# Tracing mutations in a minibinder against an LPD11 domain-containing protein

The surface this binder covers is a helical stretch of the target, where hydrophobic and charged side chains mingle, together with a neighboring loop. The target is an LPD11 domain-containing protein from Bacillota, possibly just one domain of it, and the binder is a helical protein of 64 residues.

Target sequence: MGNNKIRTMELIGVDDFNNSVYRCIETGILYKDIAMKGFDAELCTCGNDFYGEPVSPIDADFVIHFKEVPGQITQEEKLNYMLLSRLRSDCEYYLGHGNRNANHLWANNEKEQIKKMKELYNICSDNKKPEWLTYEQILQYEKLMISIK

Starting binder: MNTEEFHKLVLELIKKHNVELSMSELFAADMLYTRFIRSGSDDYDEFAEKLDNLVREIAEIKAQ

Folding the sequences together gives this model.
């Protein structure tokens, strides 16, 4: 296989339909995992749309490598990334189809949820911040979930 | 079940099975949780058993 068939995938989130969404770092194109098996992703095209439907498998076309965060990644750092991704998904659900129900939030509480997100985000060094979440977005979640009732 | 309870359960299972999980293994656990909370199921014991089985199987593979 030539180097032009290697694609590196970075997990960027989970959509409202419970599909893991990956971004190819070489092309910027988004793909979705339909395998739901826990060990290997089975990536499909989705029209380069975070909310697009998964359509065509890509594993026959490319050698897929999944990006790890550069440098030595401790178990705690991995847990913090997963947790921060979960918390973002909780906010999106709360503000959308979840109809502002706090039952799945951290401590069942909007203030504690936002506090935890800020804490986890600030632990990440600048070069390790997730591409899929900015501090400004956390502040927007805070505004929408706490300040606007 | 909420995210804090889910996180504590993951930490307990990592310690129980003496294993480090990769990012994709952690997101697999998160996907299992997502399916559980979006299903409307109240069977927390069944979910915890599924998650325990997932972590145990991973630990057994890595111990080989």
């Amino acid at each position: 296989m030539g180097n032009n068939k290697i694609r590196t995938m970075e997990l960027i989130g989970v959509d409202d339909f419970n599909n893991s969404v990956y971004r190819c770092i070489e092309t910027g194109i988004l793909y979705k995992d339909i395998a739901m098996k826990g060990f290997d992703a089975e990536l499909c095209t989705c029209g380069n749309d975070f909310y697009g439907e998964p359509v065509s498998p890509i594993d026959a076309d490319f050698v897929i490598h999944f990006k790890e965060v550069p440098g030595q990644i401790t178990q705690e750092e991995k847990l913090n990334y997963m947790l921060l991704s979960r918390l973002r998904s909780d906010c999106e659900y709360y503000l959308g189809h979840g109809n502002r129900n706090a039952n799945h939030l951290w401590a069942n509480n909007e203030k504690e949820q936002i506090k935890k997100m800020k804490e986890l985000y600030n632990i990440c060094s600048d070069n390790k911040k997730p591409e899929w979440l900015t501090y400004e977005q956390i502040l927007q979640y805070e505004k929408l979930m706490i300040s606007i009732k | 079940m909420n995210t804090e309870e889910f996180h504590k359960l993951v930490l307990e299972l990592i310690k129980k099975h003496n294993v480090e999980l990769s990012m994709s293994e952690l997101f697999a656990a998160d996907m299992l949780y997502t399916r559980f909370i979006r299903s409307g199921s109240d069977d927390y014991d069944e979910f915890a058993e599924k998650l325990d089985n997932l972590v145990r199987e991973i630990a057994e593979i890595k111990a080989q």

The binder's first two helices face the target's helical stretch from Q75 to D90, and its N-terminus lies beside the target's H104 to N108 loop. All structures and binding outcomes here are computed, and none has been measured. Each design is built from, and compared with, the best one so far, called the working design.

## F6R and L26R

What happens when arginine replaces F6 in the binder's first helix and L26 in its second? Predicted affinity decreases sharply. F6 rests against the target's M82, and L26 against K78, L79 and M82. Neither arginine holds a steady contact, and the binder docks differently. Charge probably suits this greasy patch poorly, though the two effects cannot be separated.

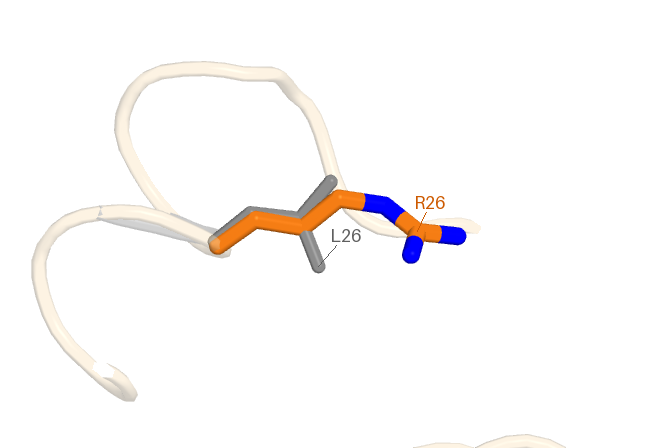
L26R with the old binder overlaid on the new pose, the old side chain gray and the new orange; target residues, blue in close-ups, are too distant to appear. These views use one predicted model apiece and draw its polar contacts as dashes; only those that persist from model to model count as bonds in the text.

## R35L

How does leucine fare in place of R35, in the second helix? It is predicted to be tolerated, with no gain. R35 touches the target's M36 and hydrogen bonds to its backbone, whereas leucine finds no lasting partner and the binder moves somewhat. The arginine's contacts therefore seem dispensable. The starting binder remains the working design.

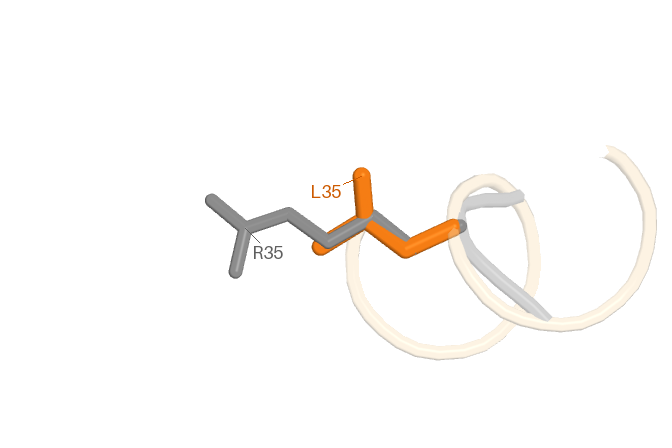
R35L with the old binder overlaid on the new pose, and no target residue near enough to draw.

## T3V

Can valine stand in for the similarly shaped T3, at the start of the first helix? The swap is predicted to be very damaging. Valine still touches the target's R86, L87 and W106, but has no hydroxyl. The hydrogen bonds to the target's D90 and H104 backbone vanish, including the one between the two backbones. This suggests that the hydroxyl anchors the binder's N-terminal end.

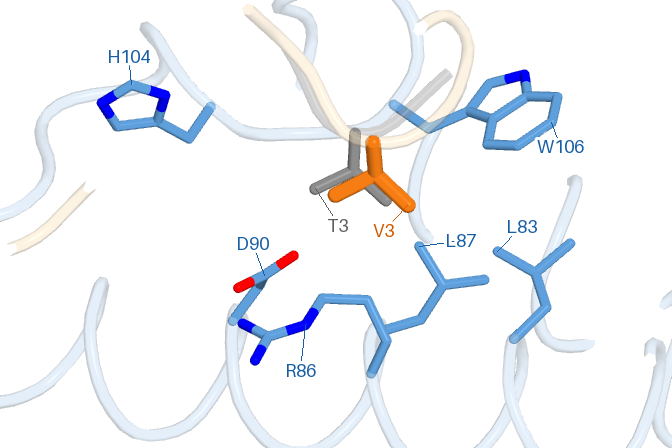
T3V among the target's L83, R86, L87, D90, H104 and W106.

## D30Y

What does tyrosine do at D30, midway along the second helix? Predicted affinity decreases. D30 touches the target's M82 and forms a salt bridge with R86. Tyrosine gives up that bridge, meets M82, L83 and W106, and hydrogen bonds to the L79 backbone. The binder shifts, and its M1 and N2 lose their hydrogen bonds to the target's loop. The new contacts apparently cannot repay these losses.

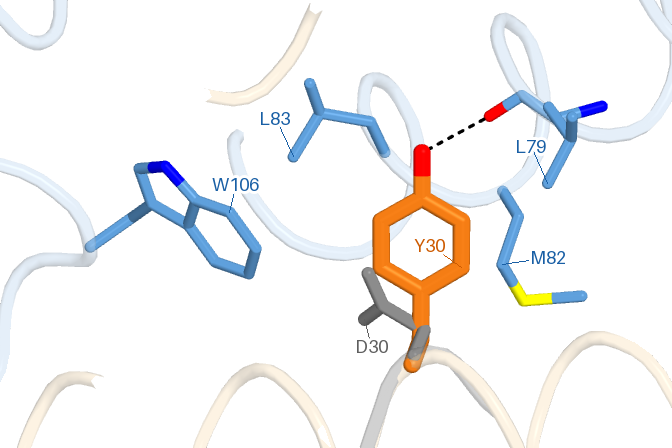
D30Y beside the target's L79, M82, L83 and W106, with the old binder overlaid on the new pose.

## R35K

And if R35 becomes lysine, keeping its positive charge? Predicted affinity is essentially unchanged. Like leucine, lysine loses the hold on the target's M36 and finds no stable substitute, so neither that contact nor the charge appears to matter much. The mutation is not kept.

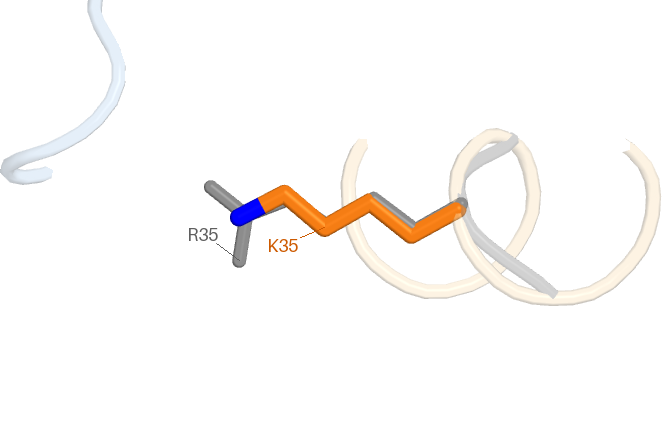
R35K with the old binder overlaid on the new pose, and no target residue within drawing range.

## T3S and I14K

What follows from pairing T3S with I14K, farther along the first helix? Predicted affinity increases. Serine no longer reaches the target's L87 and W106, but it keeps the hydrogen bonds to D90 and H104 that valine lost. K14 preserves isoleucine's contact with the target's L79 and adds Q75, as suits a long carbon chain with a polar tip. Either mutation could account for the gain, and both enter the working design.

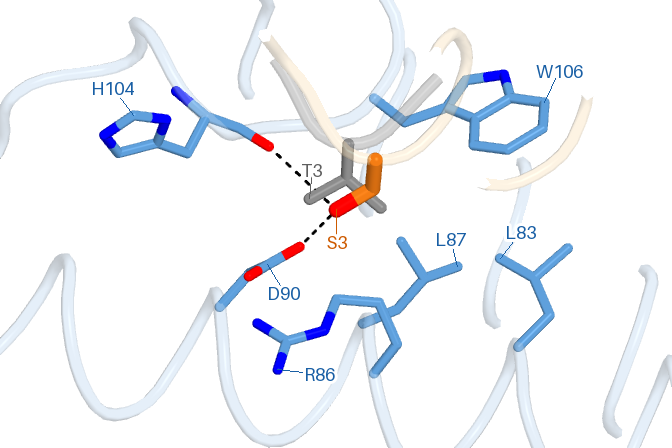
T3S surrounded by the target's L83, R86, L87, D90, H104 and W106.

## N2L

How does the binder respond to leucine at N2, just before the first helix? Predicted affinity decreases steeply. N2 lies against the target's H104 and hydrogen bonds to N108. Leucine touches A107 and N108, but its side chain cannot make that bond. Although the binder's S3 and E4 gain contacts with the target's W106, this loop seems to need the asparagine's polar amide.

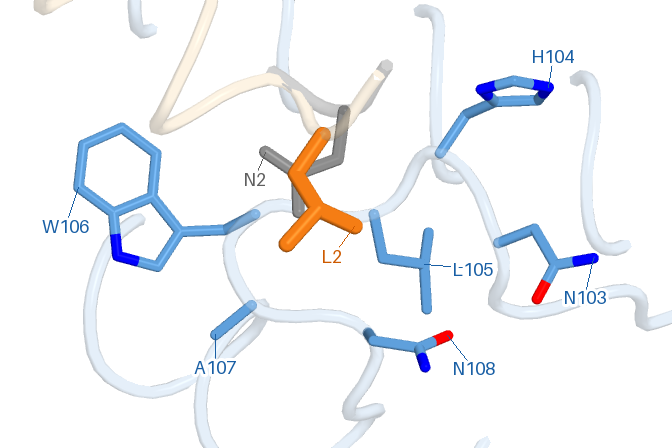
N2L beside the target's loop from N103 to N108.

## E4F and E20D

What comes of E4F in the first helix together with E20D in the loop after it? The pair is predicted to be tolerated, without benefit. Phenylalanine leans on the target's W106 as glutamate does, and the shorter aspartate still reaches the target's Q75. With the same partners on both sides, little seems to change, and neither mutation is kept.

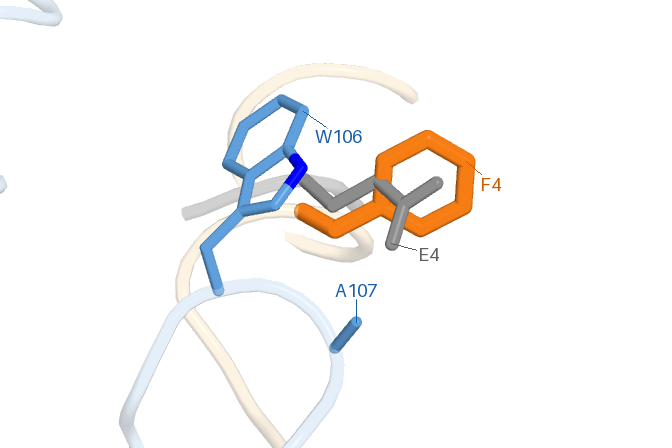
E4F next to the target's W106 and A107.

## E4I

What about isoleucine at E4? This mutation is predicted to be damaging. Isoleucine retains the contact with the target's W106 and adds A107, so the contacts do not explain the decline. Hydrophobicity alone is an unlikely cause, given phenylalanine's result. Branching close to the backbone may fit poorly here.

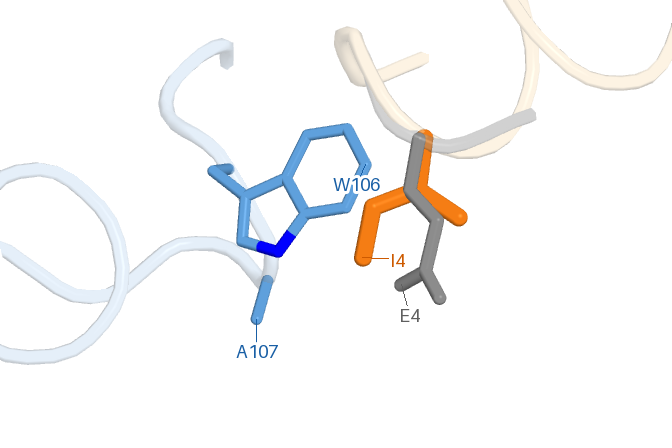
E4I next to the target's W106 and A107.

## T34D

What is the effect of a negative charge at T34, in the second helix? Predicted affinity holds steady. Threonine's hydrogen bond to the target's R86 becomes a salt bridge, while the binder's R35 and L54 lose touch with the target's M36 and F39. Since the binder's D30 already pairs with R86, another acid may add little. T34 stays.

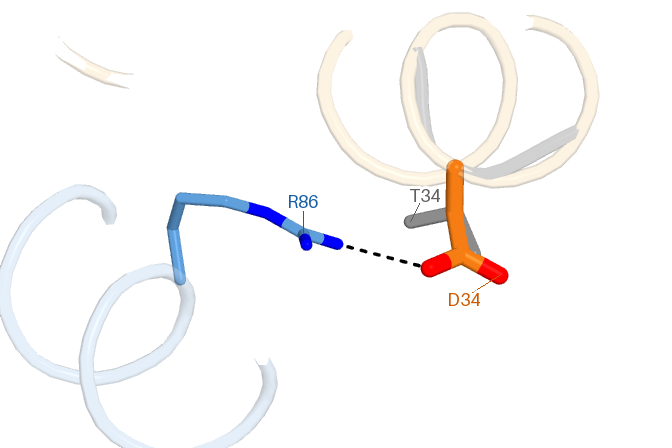
T34D with the target's R86, the old binder overlaid on the new pose.

## N2A and M23V

How do two smaller side chains fare, alanine at N2 and valine at M23 near the start of the second helix? Predicted affinity decreases. Alanine only grazes the target's loop and loses the hydrogen bond to N108. M23 spans the target's V69, I73, K78 and Y81, while valine keeps V69 and K78 and trades the others for the target's L11. Either change could be responsible.

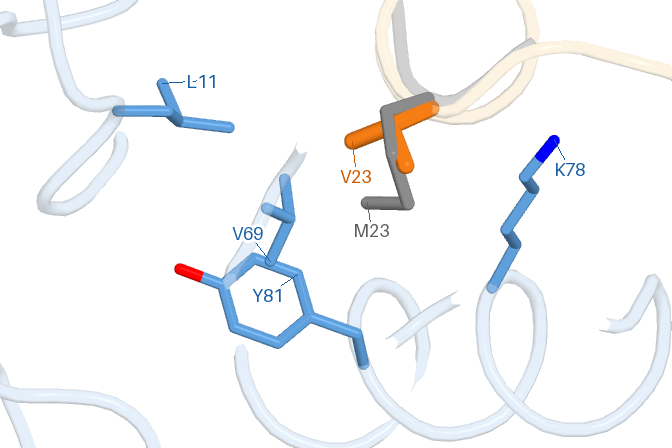
M23V among the target's L11, V69, K78 and Y81.

## M23Q and D30Y

What if M23Q is combined with D30Y, both in the second helix? Together they are predicted to be severely damaging. The binder takes up another orientation, in which neither new residue has a steady target contact. Methionine's nonpolar contacts and aspartate's salt bridge to the target's R86 are both gone. D30Y alone was already unfavorable in the starting binder, so glutamine's share is uncertain.

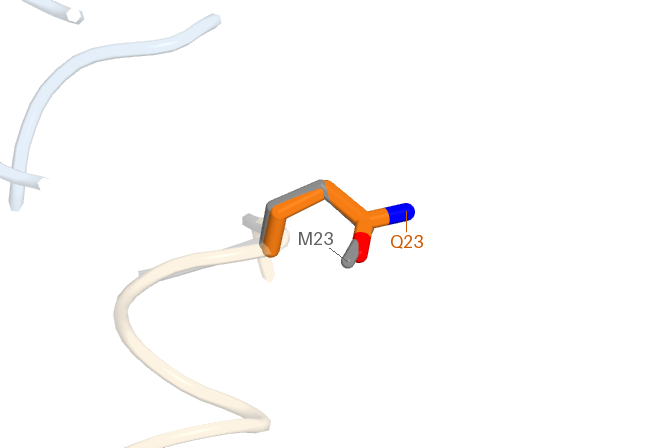
M23Q with the old binder overlaid on the new pose, and no target residue close enough to show.

## L26N and L54P

Where do L26N in the second helix and L54P in the third lead? Predicted affinity decreases greatly. L26 sits against the target's K78, L79 and M82, and L54 against F39. Both replacements lose these contacts, and the binding mode changes. Asparagine is a poor match for a nonpolar patch, and proline tends to break helices, so either could be the cause.

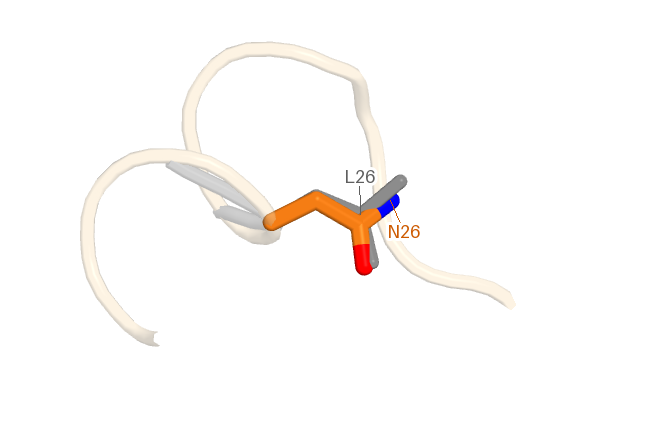
L26N with the old binder overlaid on the new pose, and no target residue nearby to draw.

## N2S and A28I

What results from serine at N2 along with isoleucine at A28, in the second helix? The combination is predicted to be damaging. Isoleucine keeps alanine's contact with the target's F39 and adds G38. Serine, though polar, merely brushes the target's loop and makes no hydrogen bond to N108. That bond is missing in every N2 variant, making it a plausible cause, although A28I may contribute.

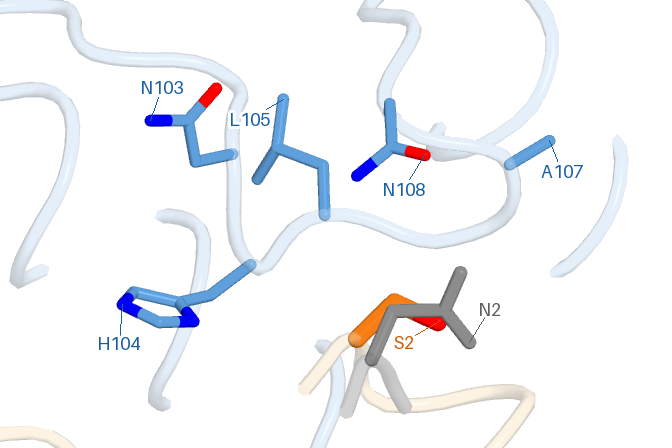
N2S beside the target's N103, H104, L105, A107 and N108.

## H7F

How does phenylalanine compare with H7, in the first helix? It is predicted to be advantageous. Histidine touches the target's L83 and W106, and phenylalanine keeps both while also reaching L79 and M82. A larger, nonpolar ring probably fills this hydrophobic site better. H7F joins the working design.

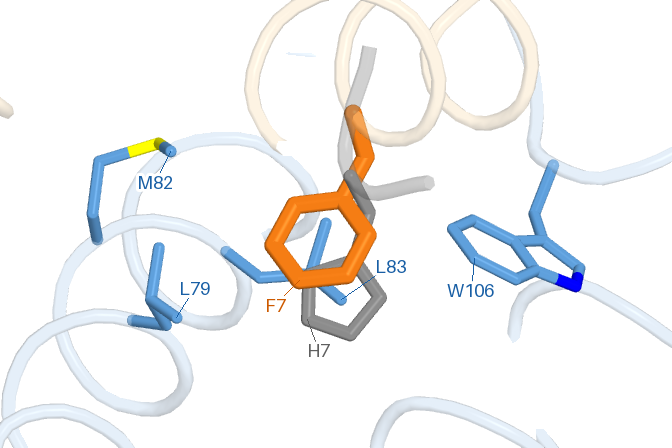
H7F among the target's L79, M82, L83 and W106.

## S24M and R35T

What do S24M and R35T, both in the second helix, bring? Predicted affinity stays about level. Serine contacts the target's I64 and F66, while methionine meets F39 and D40 instead, apparently an even trade. R35 by now only skims the target's S20 and D33, and threonine has no stable partner. Neither mutation is kept.

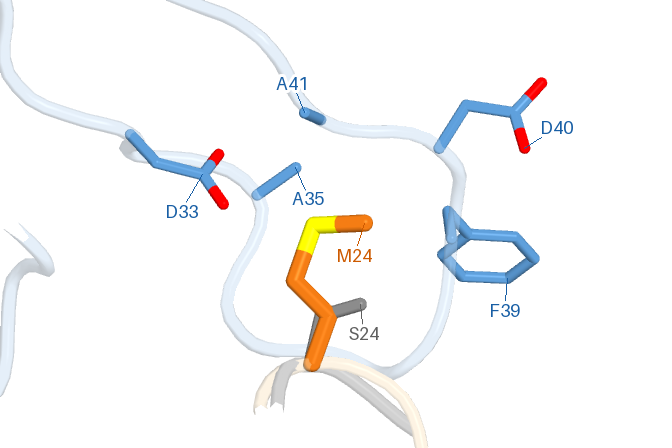
S24M with the target's D33, A35, F39, D40 and A41, the old binder overlaid on the new pose.

## The best design and what the target asks for

The best design carries T3S, H7F and I14K. Its predicted affinity is far above that of the starting binder, and its interface is modelled with confidence.

Final binder: MNSEEFFKLVLELKKKHNVELSMSELFAADMLYTRFIRSGSDDYDEFAEKLDNLVREIAEIKAQ

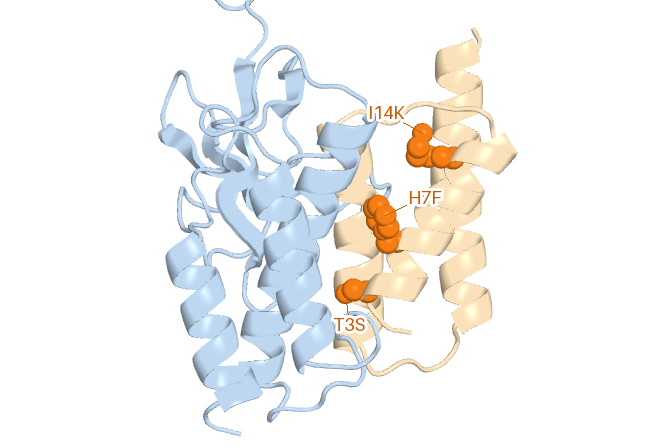
The whole final complex, with the target pale blue, the binder pale orange and the side chains that differ from the start as orange spheres.

The predictions favor nonpolar side chains over the target's L79, M82, L83 and W106. The binder's F7 has the clearest support, with F6 and L26 beside it and M23 reaching toward the target's I73 and Y81, although those three were only changed in paired mutations. At the edge, the binder's K14 fits against the target's Q75 and L79, but its own contribution is unresolved.

Around this core, the predictions favor specific polar partners: asparagine at binder position 2 for the target's N108, a small hydroxyl side chain at position 3 for D90 and H104, and aspartate at position 30 for R86. Binder position 35 accepts varied side chains, and position 34 takes threonine or aspartate.

The models argue against replacing N2, removing the hydroxyl at position 3, and placing isoleucine at position 4 or tyrosine at position 30. Less certainly, they disfavor charged or polar residues in the binder's hydrophobic core contacts, and proline in its third helix.